The target is a ferritin-like domain-containing protein from Candidatus Fermentithermobacillaceae bacterium. Its site is a helical surface of mixed nonpolar and charged side chains, which an 81-residue minibinder meets with its first and third helices.

Target sequence: MDYTFNEYVEGIRRAIEDECSTSAFYRRLAAMVPGTLCGDIFARAAADEYRHAQMLAALLSHPTPYRTAEASSAAMAICPEDIMRAIDGEFGAICEYAELAAMAPTPRARSVLLSILGDEYGHVRMFILLQETGLCGK

Starting binder: DDKEEVTFLALFGLLYLLKEDLILIKKLRGDDDDDDDDEEVKKLRKKFEAAAKKYSGKKGNNPRDFVKDIKKVLDEVMKKD

Here is the predicted structure of the unmutated complex.
């Protein structure tokens, strides 16, 4: 019996939950600064995270994941701590996808996981720029 | 063995991109009368070279450890008073 496959499947399930939670988090951040470039960037990242959950569910032949509830009120800015939290979370996800890709049972599954890893780094790049330019504080 | 190699190849690509992004960030932060920028860039390149050497040509390396080492360099660059 291959417990590595069980570990892989459980890792994918955790990743689905994490993608949905992160999508909800990014939607809340986008709602705090509506109509701004910063808000648009987080809204796009939220959509990406939900799409990642769908891709992961497809790897397990599972139905589309549930969306989490969100609540937010508009504000003038997103604080630097929330942007750093987003960067930290994306690197956590990159760690997880690197491990999952290394244990993926097929080349197709590995290709999907590495493409998601690349998207997560794309988010890291954007969030670093938001942090350094102060665009979300204005 | 080729799945592990492909995974690390992708991570080395990430390392190169992050290195260049952080060098750019250092230059943008410089108020840029400051000769220290060249020394900070040299230090940053050395940290990335050390990480690349630690994980290149390897077997048994954990991809998570590589990403954690890369993250430590990012954290140092992003740190502010």
């Amino acid at each position: 019996m291959d417990y590595t496959f069980n570990e892989y499947v459980e890792g994918i399930r955790r990743a689905i939950e994490d993608e949905c939670s992160t999508s909800a988090f990014y939607r809340r951040l986008a709602a705090m600064v509506p109509g701004t470039l910063c808000g648009d960037i987080f809204a796009r990242a939220a959509a990406d995270e939900y799409r990642h959950a769908q891709m992961l569910a497809a790897l397990l032949s599972h139905p589309t994941p549930y969306r989490t509830a969100e609540a937010s009120s508009a504000a003038m800015a997103i604080c630097p701590e929330d942007i750093m939290r987003a960067i930290d979370g994306e690197f956590g996800a990159i760690c997880e996808y690197a491990e999952l890709a290394a244990m993926a049972p097929t080349p197709r599954a590995r290709s999907v996981l590495l493409s998601i890893l690349g998207d997560e780094y794309g988010h890291v790049r954007m969030f670093i720029l938001l942090q350094e330019t102060g665009l979300c504080g204005k | 063995d080729d799945k592990e190699e492909v995974t690390f190849l992708a991570l080395f690509g990430l390392l190169y991109l992050l290195k260049e992004d952080l060098i750019l960030i250092k230059k943008l932060r410089g108020d840029d009368d400051d000769d220290d920028d060249d020394e900070e860039v040299k230090k940053l390149r050395k940290k990335f070279e050390a990480a690349a050497k630690k994980y290149s040509g390897k077997k048994g390396n954990n991809p998570r450890d590589f990403v954690k080492d890369i993250k430590k360099v990012l954290d140092e660059v992003m740190k502010k008073d």

All structures and binding effects here come from prediction, and none from measurement at the bench. Every edit is to the binder and is made on the best design so far.

The first design is p.Ala10Ile/p.Met78Leu. In helix 1, Ala10 grazes target Leu114, while in helix 3, Met78 rests on target Ile128 and Gln131. Here the pair sharply lowers predicted binding. No reliable complex emerges. Isoleucine may crowd a tight spot, or leucine may lack methionine's reach, but the two effects cannot be separated.

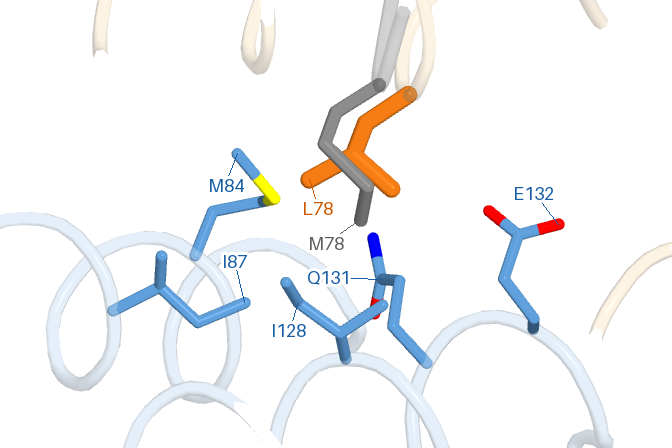
The p.Met78Leu edit near target Ile128 and Gln131, with the old side chain gray, the new one orange and target residues blue. Here and below, any dashes link polar atoms that lie close in one sampled model; a bond that most other predictions lack is treated as absent in the text.

Next comes p.Leu18Met/p.Asp21Tyr, in helix 1. Leu18 lies against target Tyr121 and shares a backbone hydrogen bond with it. Asp21 hydrogen-bonds to the same tyrosine and forms a salt bridge with target Arg125. If the binder takes on these edits, its engagement will likely be severely impaired. The model cannot place it with confidence. Tyrosine cannot keep the salt bridge, a plausible cause, although methionine may contribute.

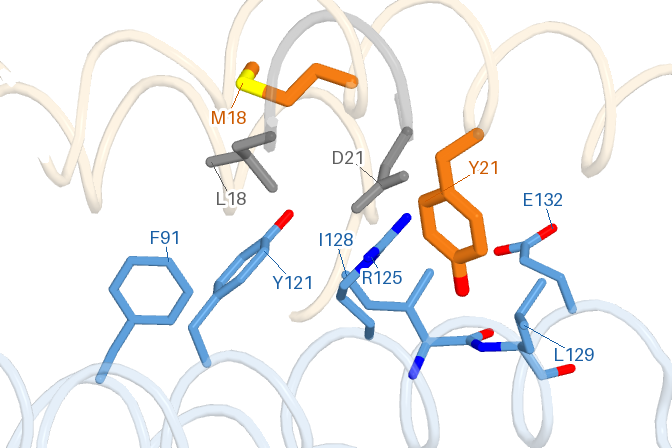
The p.Leu18Met/p.Asp21Tyr variant laid onto the earlier pose, near target Tyr121 and Arg125.

In helix 3, p.Val67Tyr replaces a valine nestled against target Phe91, Ile94 and Cys95. This variant is a drop, predicted to bind worse. Tyr67 keeps Phe91 and Cys95 but loses Ile94, while binder Leu22 picks up target Ile128. The ring is probably too bulky to sit as closely as valine does.

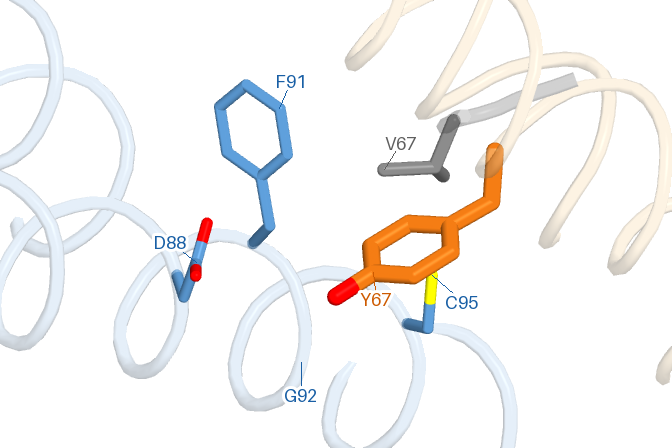
The p.Val67Tyr edit near target Phe91 and Cys95, with the old binder laid onto the new pose.

The p.Leu14Val/p.Asn62Asp design changes a helix 1 leucine touching target Ile94 and Tyr121, and a loop asparagine that brushes target Glu99. Its modelled grip is far looser than before. No dependable pose is found. Aspartate brings a negative charge near Glu99, which could repel it, though the shorter side chain at 14 arrives in the same step.

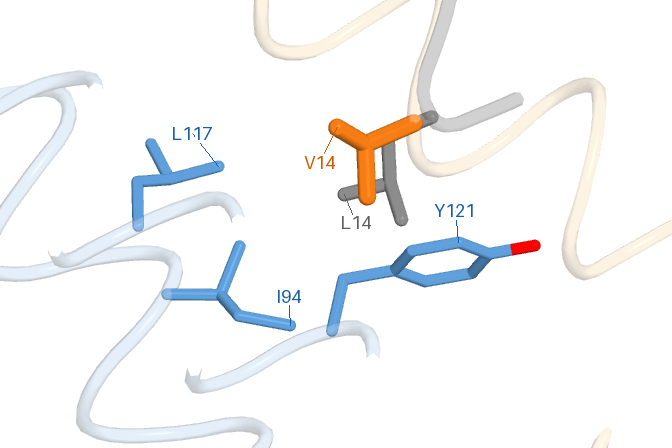
The p.Leu14Val edit among target Ile94, Leu117 and Tyr121.

With p.Leu14Phe, that same leucine on target Ile94 and Tyr121 becomes aromatic. Computationally, this binder compares unfavorably with the best design so far. Phe14 holds Tyr121 but lets go of Ile94, and a new backbone hydrogen bond between binder Leu17 and Tyr121 does not compensate. A flat ring seems to fit between the two target residues less well than a branched aliphatic chain.

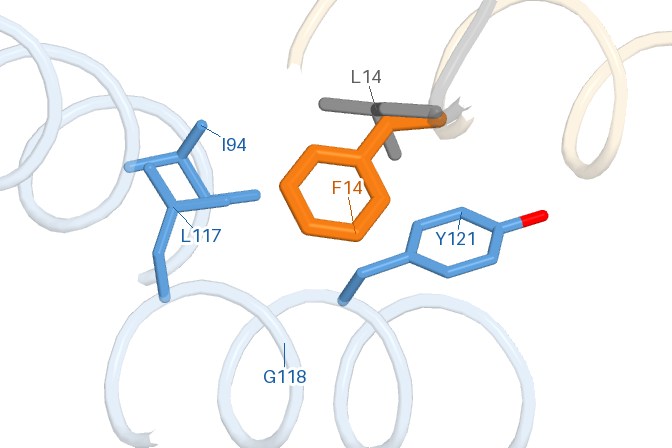
The p.Leu14Phe edit near target Ile94, Leu117 and Tyr121.

In p.Lys3Pro/p.Val67Ile, the old lysine leans on target Arg110 from the start of helix 1, and the old valine meets target Phe91, Ile94 and Cys95. The variant is expected to bind much worse. Its placement is uncertain. Proline removes a long side chain and constrains the backbone, while isoleucine adds bulk at a close contact, so either could be responsible.

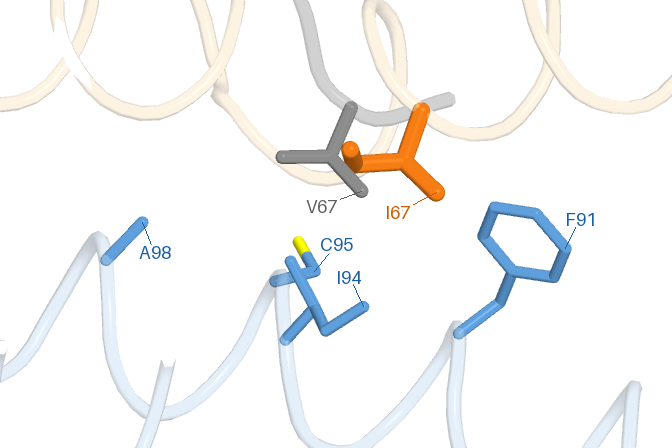
The p.Val67Ile edit near target Phe91, Ile94 and Cys95.

Toward the end of helix 1, p.Arg29Lys swaps an arginine that forms a salt bridge with target Glu132. Here the edit raises predicted binding, and it is carried forward. Lys29 keeps the bridge and adds a hydrogen bond to the Glu132 backbone. Its compact charged tip may reach both partners more easily.

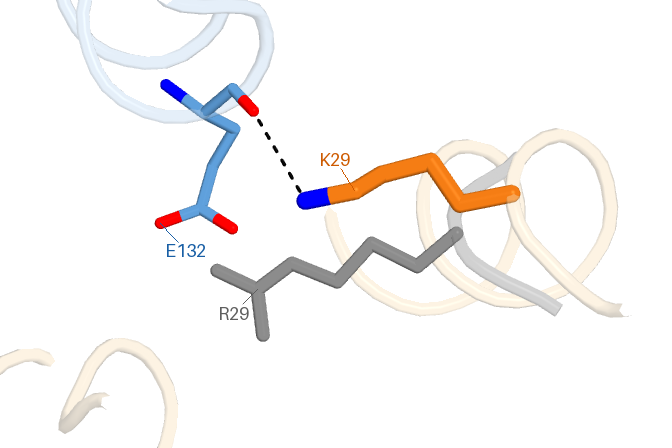
The p.Arg29Lys edit beside target Glu132, with the old binder laid onto the new pose.

Near the other end of that helix, p.Val6Phe replaces a valine lying on target Ala98 and Ala102. If the binder takes on this edit, its engagement will likely be enhanced, so Phe6 joins Lys29 in the best design so far. The ring covers target Ala98, Ala101 and Leu114. Binder Leu18 also gains target Val124 and Arg125, while binder Asp21 loses its packing against Arg125. The small alanines probably leave a shallow hollow that phenylalanine fills better than valine.

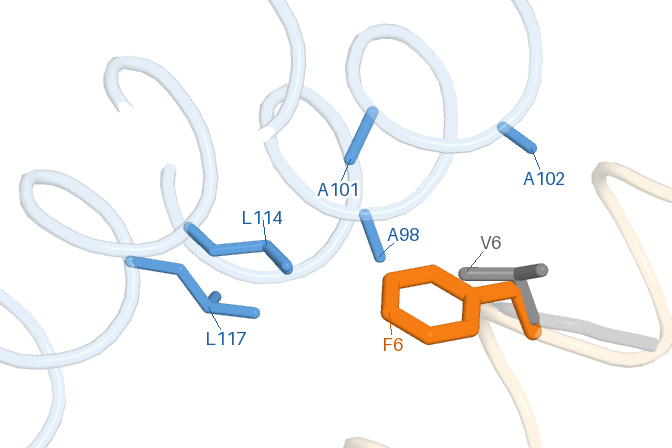
The p.Val6Phe edit among target Ala98, Ala101, Ala102 and Leu114.

The p.Asp34Ser/p.Asp75Tyr design alters a loop aspartate with no lasting target contact and a helix 3 aspartate that just reaches target Met84. The prediction is no gain and no loss, and neither edit is kept. Ser34 stays off the target, while Tyr75 rests on Met84 and hydrogen-bonds to target Asp88. Binder Leu18 loses its newly gained contacts, which may offset this.

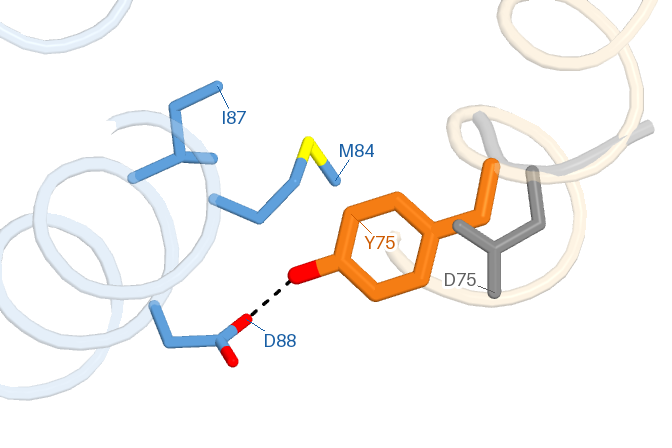
The p.Asp75Tyr edit near target Met84, Ile87 and Asp88.

In mid helix 1, p.Leu17Asn replaces a leucine pressed against target Tyr121 and Arg125. The variant's computed grip is much looser than before. No trustworthy pose remains. A short polar amide is probably a poor cover for the tyrosine ring and the arginine's aliphatic stem, and asparagine also favors helices less than leucine does.

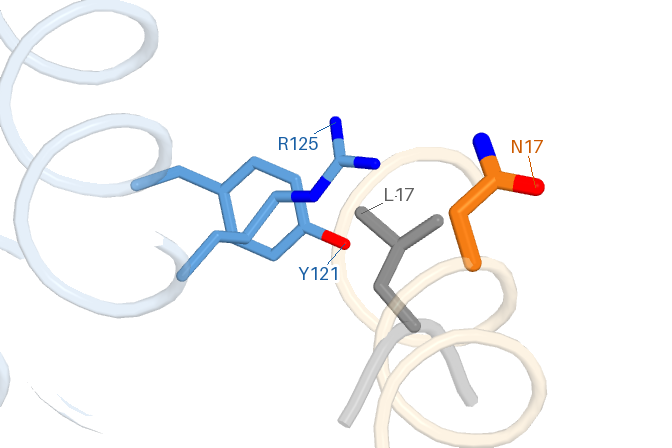
The p.Leu17Asn edit beside target Tyr121 and Arg125.

Two turns along, p.Ile25Leu changes an isoleucine touching target Leu129 and Glu132. Computationally, this binder performs comparably to the best design so far, and Ile25 stays. Leucine makes the same contacts, although binder Leu22 slips off target Ile128. This spot appears to accept either branching pattern.

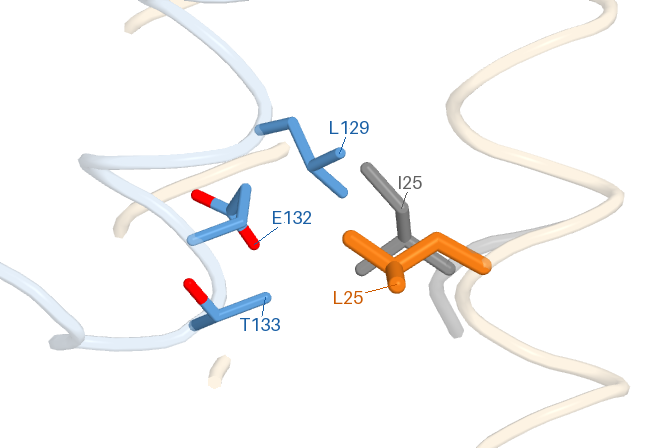
The p.Ile25Leu edit near target Leu129 and Glu132.

The p.Thr7Asn/p.Arg64Thr design changes one residue in each contacting helix, both now lying against target Cys95. The variant is predicted to bind far worse. The model settles on no clear arrangement. Asparagine lacks threonine's methyl group, and threonine lacks arginine's reach and its charge near target Glu99, so both sides of this contact may suffer.

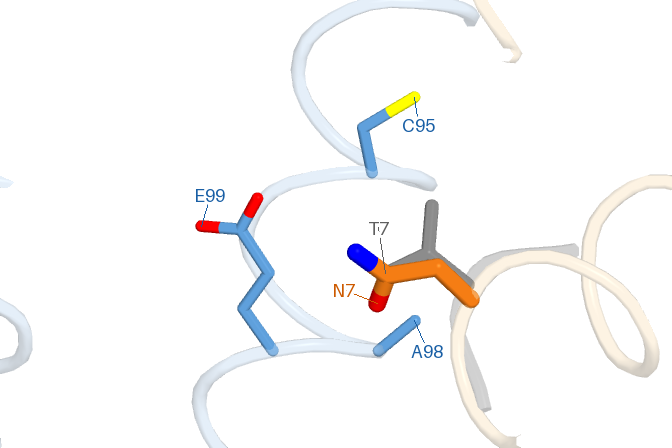
The p.Thr7Asn edit near target Cys95, Ala98 and Glu99, with the variant laid onto the earlier pose.

In p.Asp2Val/p.Leu74Phe, the aspartate only skims target Ala102, whereas the helix 3 leucine sits on target Phe91 and Ile128. Here the pair greatly lowers predicted binding. Val2 still skims Ala102. Phe74 keeps Ile128 but trades Phe91 for target Met84 and Ile87, and binder Leu18 and Leu22 lose contacts. The larger ring may shift the helices, though it is not tested alone.

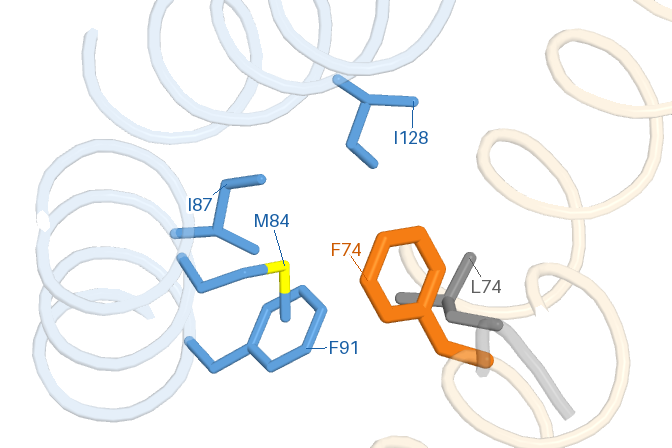
The p.Leu74Phe edit among target Met84, Ile87, Phe91 and Ile128.

The p.Asp2Glu/p.Val67Thr design revisits the aspartate grazing target Ala102 and the valine, which now rests on target Phe91. If the binder takes on both edits, its engagement will likely be preserved, and neither is carried forward. Glu2 remains peripheral, and Thr67 lightly touches Phe91 and target Cys95. Threonine is nearly valine's shape, which suggests that size matters more than strict hydrophobicity here.

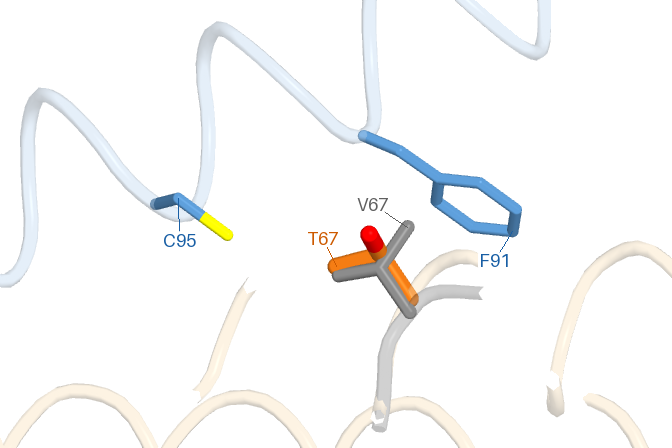
The p.Val67Thr edit beside target Phe91 and Cys95.

Back in helix 1, p.Ala10Val enlarges an alanine that shares a backbone hydrogen bond with target Tyr121. This variant is a drop, expected to bind far worse. Val10 meets target Ala98 and Leu117, but the hydrogen bond disappears and the contacts of binder Lys3 and Phe6 rearrange. Together with the earlier isoleucine design, this suggests that position 10 must stay small for the helix to lie close.

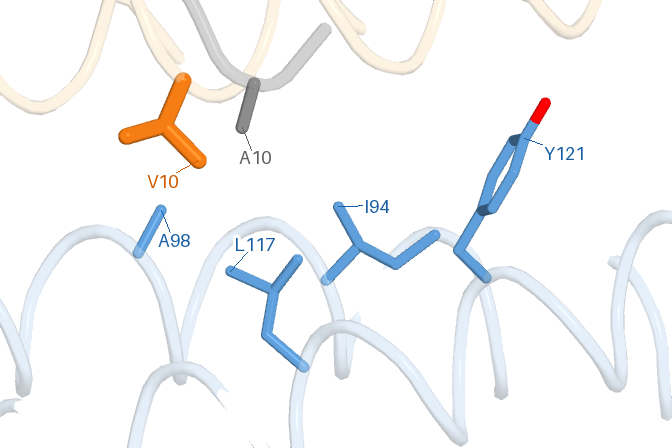
The p.Ala10Val edit among target Ala98, Leu117 and Tyr121.

The p.Leu11Tyr/p.Leu14Asp design replaces two helix 1 leucines, the first on target Cys95 and the second on target Phe91, Ile94 and Tyr121. Its predicted grip is far looser than before. No convincing complex forms. Burying a carboxylate among nonpolar and aromatic groups is probably costly, and tyrosine may add crowding.

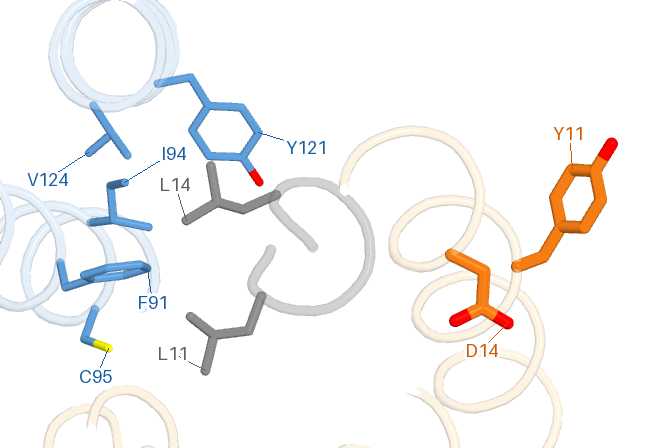
The p.Leu11Tyr/p.Leu14Asp variant laid onto the earlier pose, near target Phe91, Ile94, Cys95 and Tyr121.

Two edits seen separately meet in p.Leu14Val/p.Asp75Tyr. Leu14 touches target Phe91, Ile94 and Tyr121, and Asp75 grazes target Met84. Computationally, this binder compares favorably with the best design so far, and both edits are kept. Val14 retains Ile94 and Tyr121, and Tyr75 again covers Met84 and hydrogen-bonds to target Asp88. Binder Phe6 moves off target Ala98 and gains Ala102 and Arg110. The smaller valine may let the binder settle so that the tyrosine pays off, but neither edit is isolated. Valine's earlier poor showing may reflect its partner, Asp62, or the binder's different background.

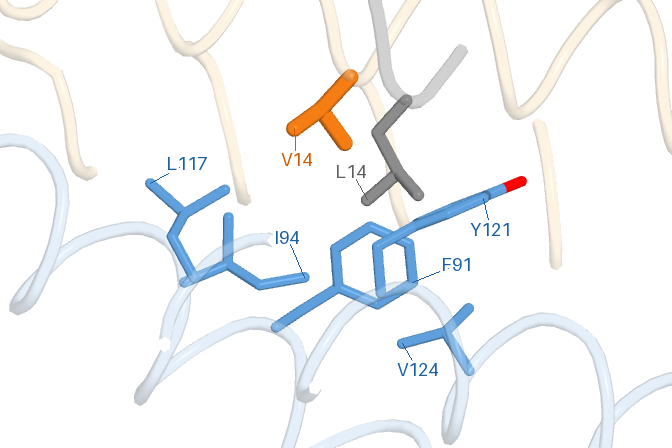
The p.Leu14Val edit near target Phe91, Ile94 and Tyr121.

In p.Glu20Gln/p.Ile70Leu, the helix 1 glutamate has no persistent target contact, and the helix 3 isoleucine touches target Phe91. The variant is predicted to bind better, and both edits are carried forward. Neither new side chain holds a steady contact. Binder Pro63 gains target Cys95, while several contacts with target Glu132 fade, including the backbone hydrogen bond from binder Lys29. The contacts do not explain the gain.

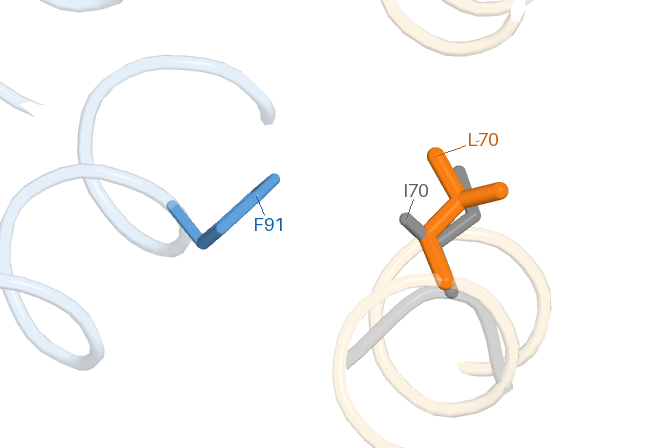
The p.Ile70Leu edit near target Phe91.

On its own, p.Asp21Tyr replaces the aspartate that lies against target Tyr121 and Arg125, hydrogen-bonding to the first and pairing its charge with the second. Here the edit steeply lowers predicted binding. The binder again has no well-defined position. Tyrosine at 21 is thus enough to disrupt the modelled complex, probably because it removes the charge pair and adds bulk.

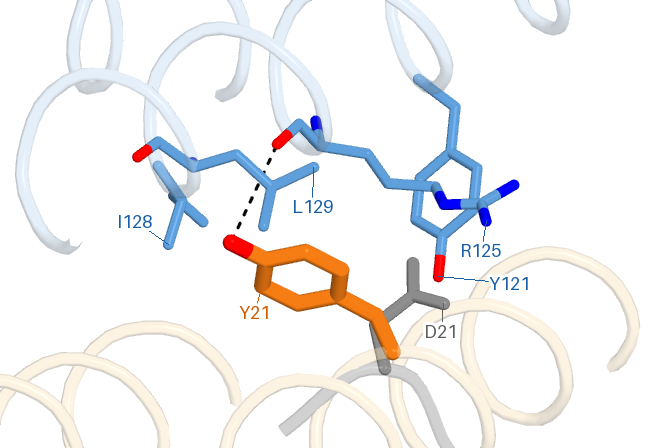
The p.Asp21Tyr edit near target Tyr121 and Arg125.

The best design overall carries p.Val6Phe/p.Leu14Val/p.Glu20Gln/p.Arg29Lys/p.Ile70Leu/p.Asp75Tyr. It is predicted to bind far better than the starting binder, with a confidently modelled interface.

Final binder: DDKEEFTFLALFGVLYLLKQDLILIKKLKGDDDDDDDDEEVKKLRKKFEAAAKKYSGKKGNNPRDFVKDLKKVLYEVMKKD

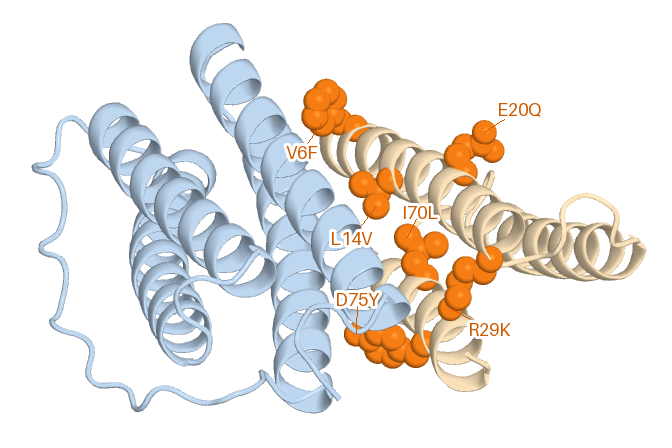
The whole final complex, with the target pale blue, the binder pale orange and side chains that differ from the start as orange spheres.

For this target, the predictions favor a close-fitting nonpolar core flanked by matched charges. On binder helix 1, they favor phenylalanine at 6 over the target's Ala101 and Leu114 patch, alanine at 10, valine or leucine at 14 between target Ile94 and Tyr121, and leucine at 17 against Tyr121. Aspartate at 21 suits target Tyr121 and Arg125, lysine at 29 suits target Glu132, and position 25 accepts isoleucine or leucine.

On helix 3, the favored design has a compact residue at 67 and leucine at 74 around target Phe91, with methionine at 78 reaching target Ile128. Binder Arg64 and Lys71 pair with target Glu99 and Asp88. Tyrosine at 75 fits target Met84 and Asp88, though its predicted gain appears only alongside Val14.

The predictions argue against added bulk at binder position 10, aromatic rings at 14, 21 or 67, and a short polar side chain at 17. Less certainly, since the evidence comes from paired edits, they disfavor phenylalanine at 74 and acidic residues at 14 or 62.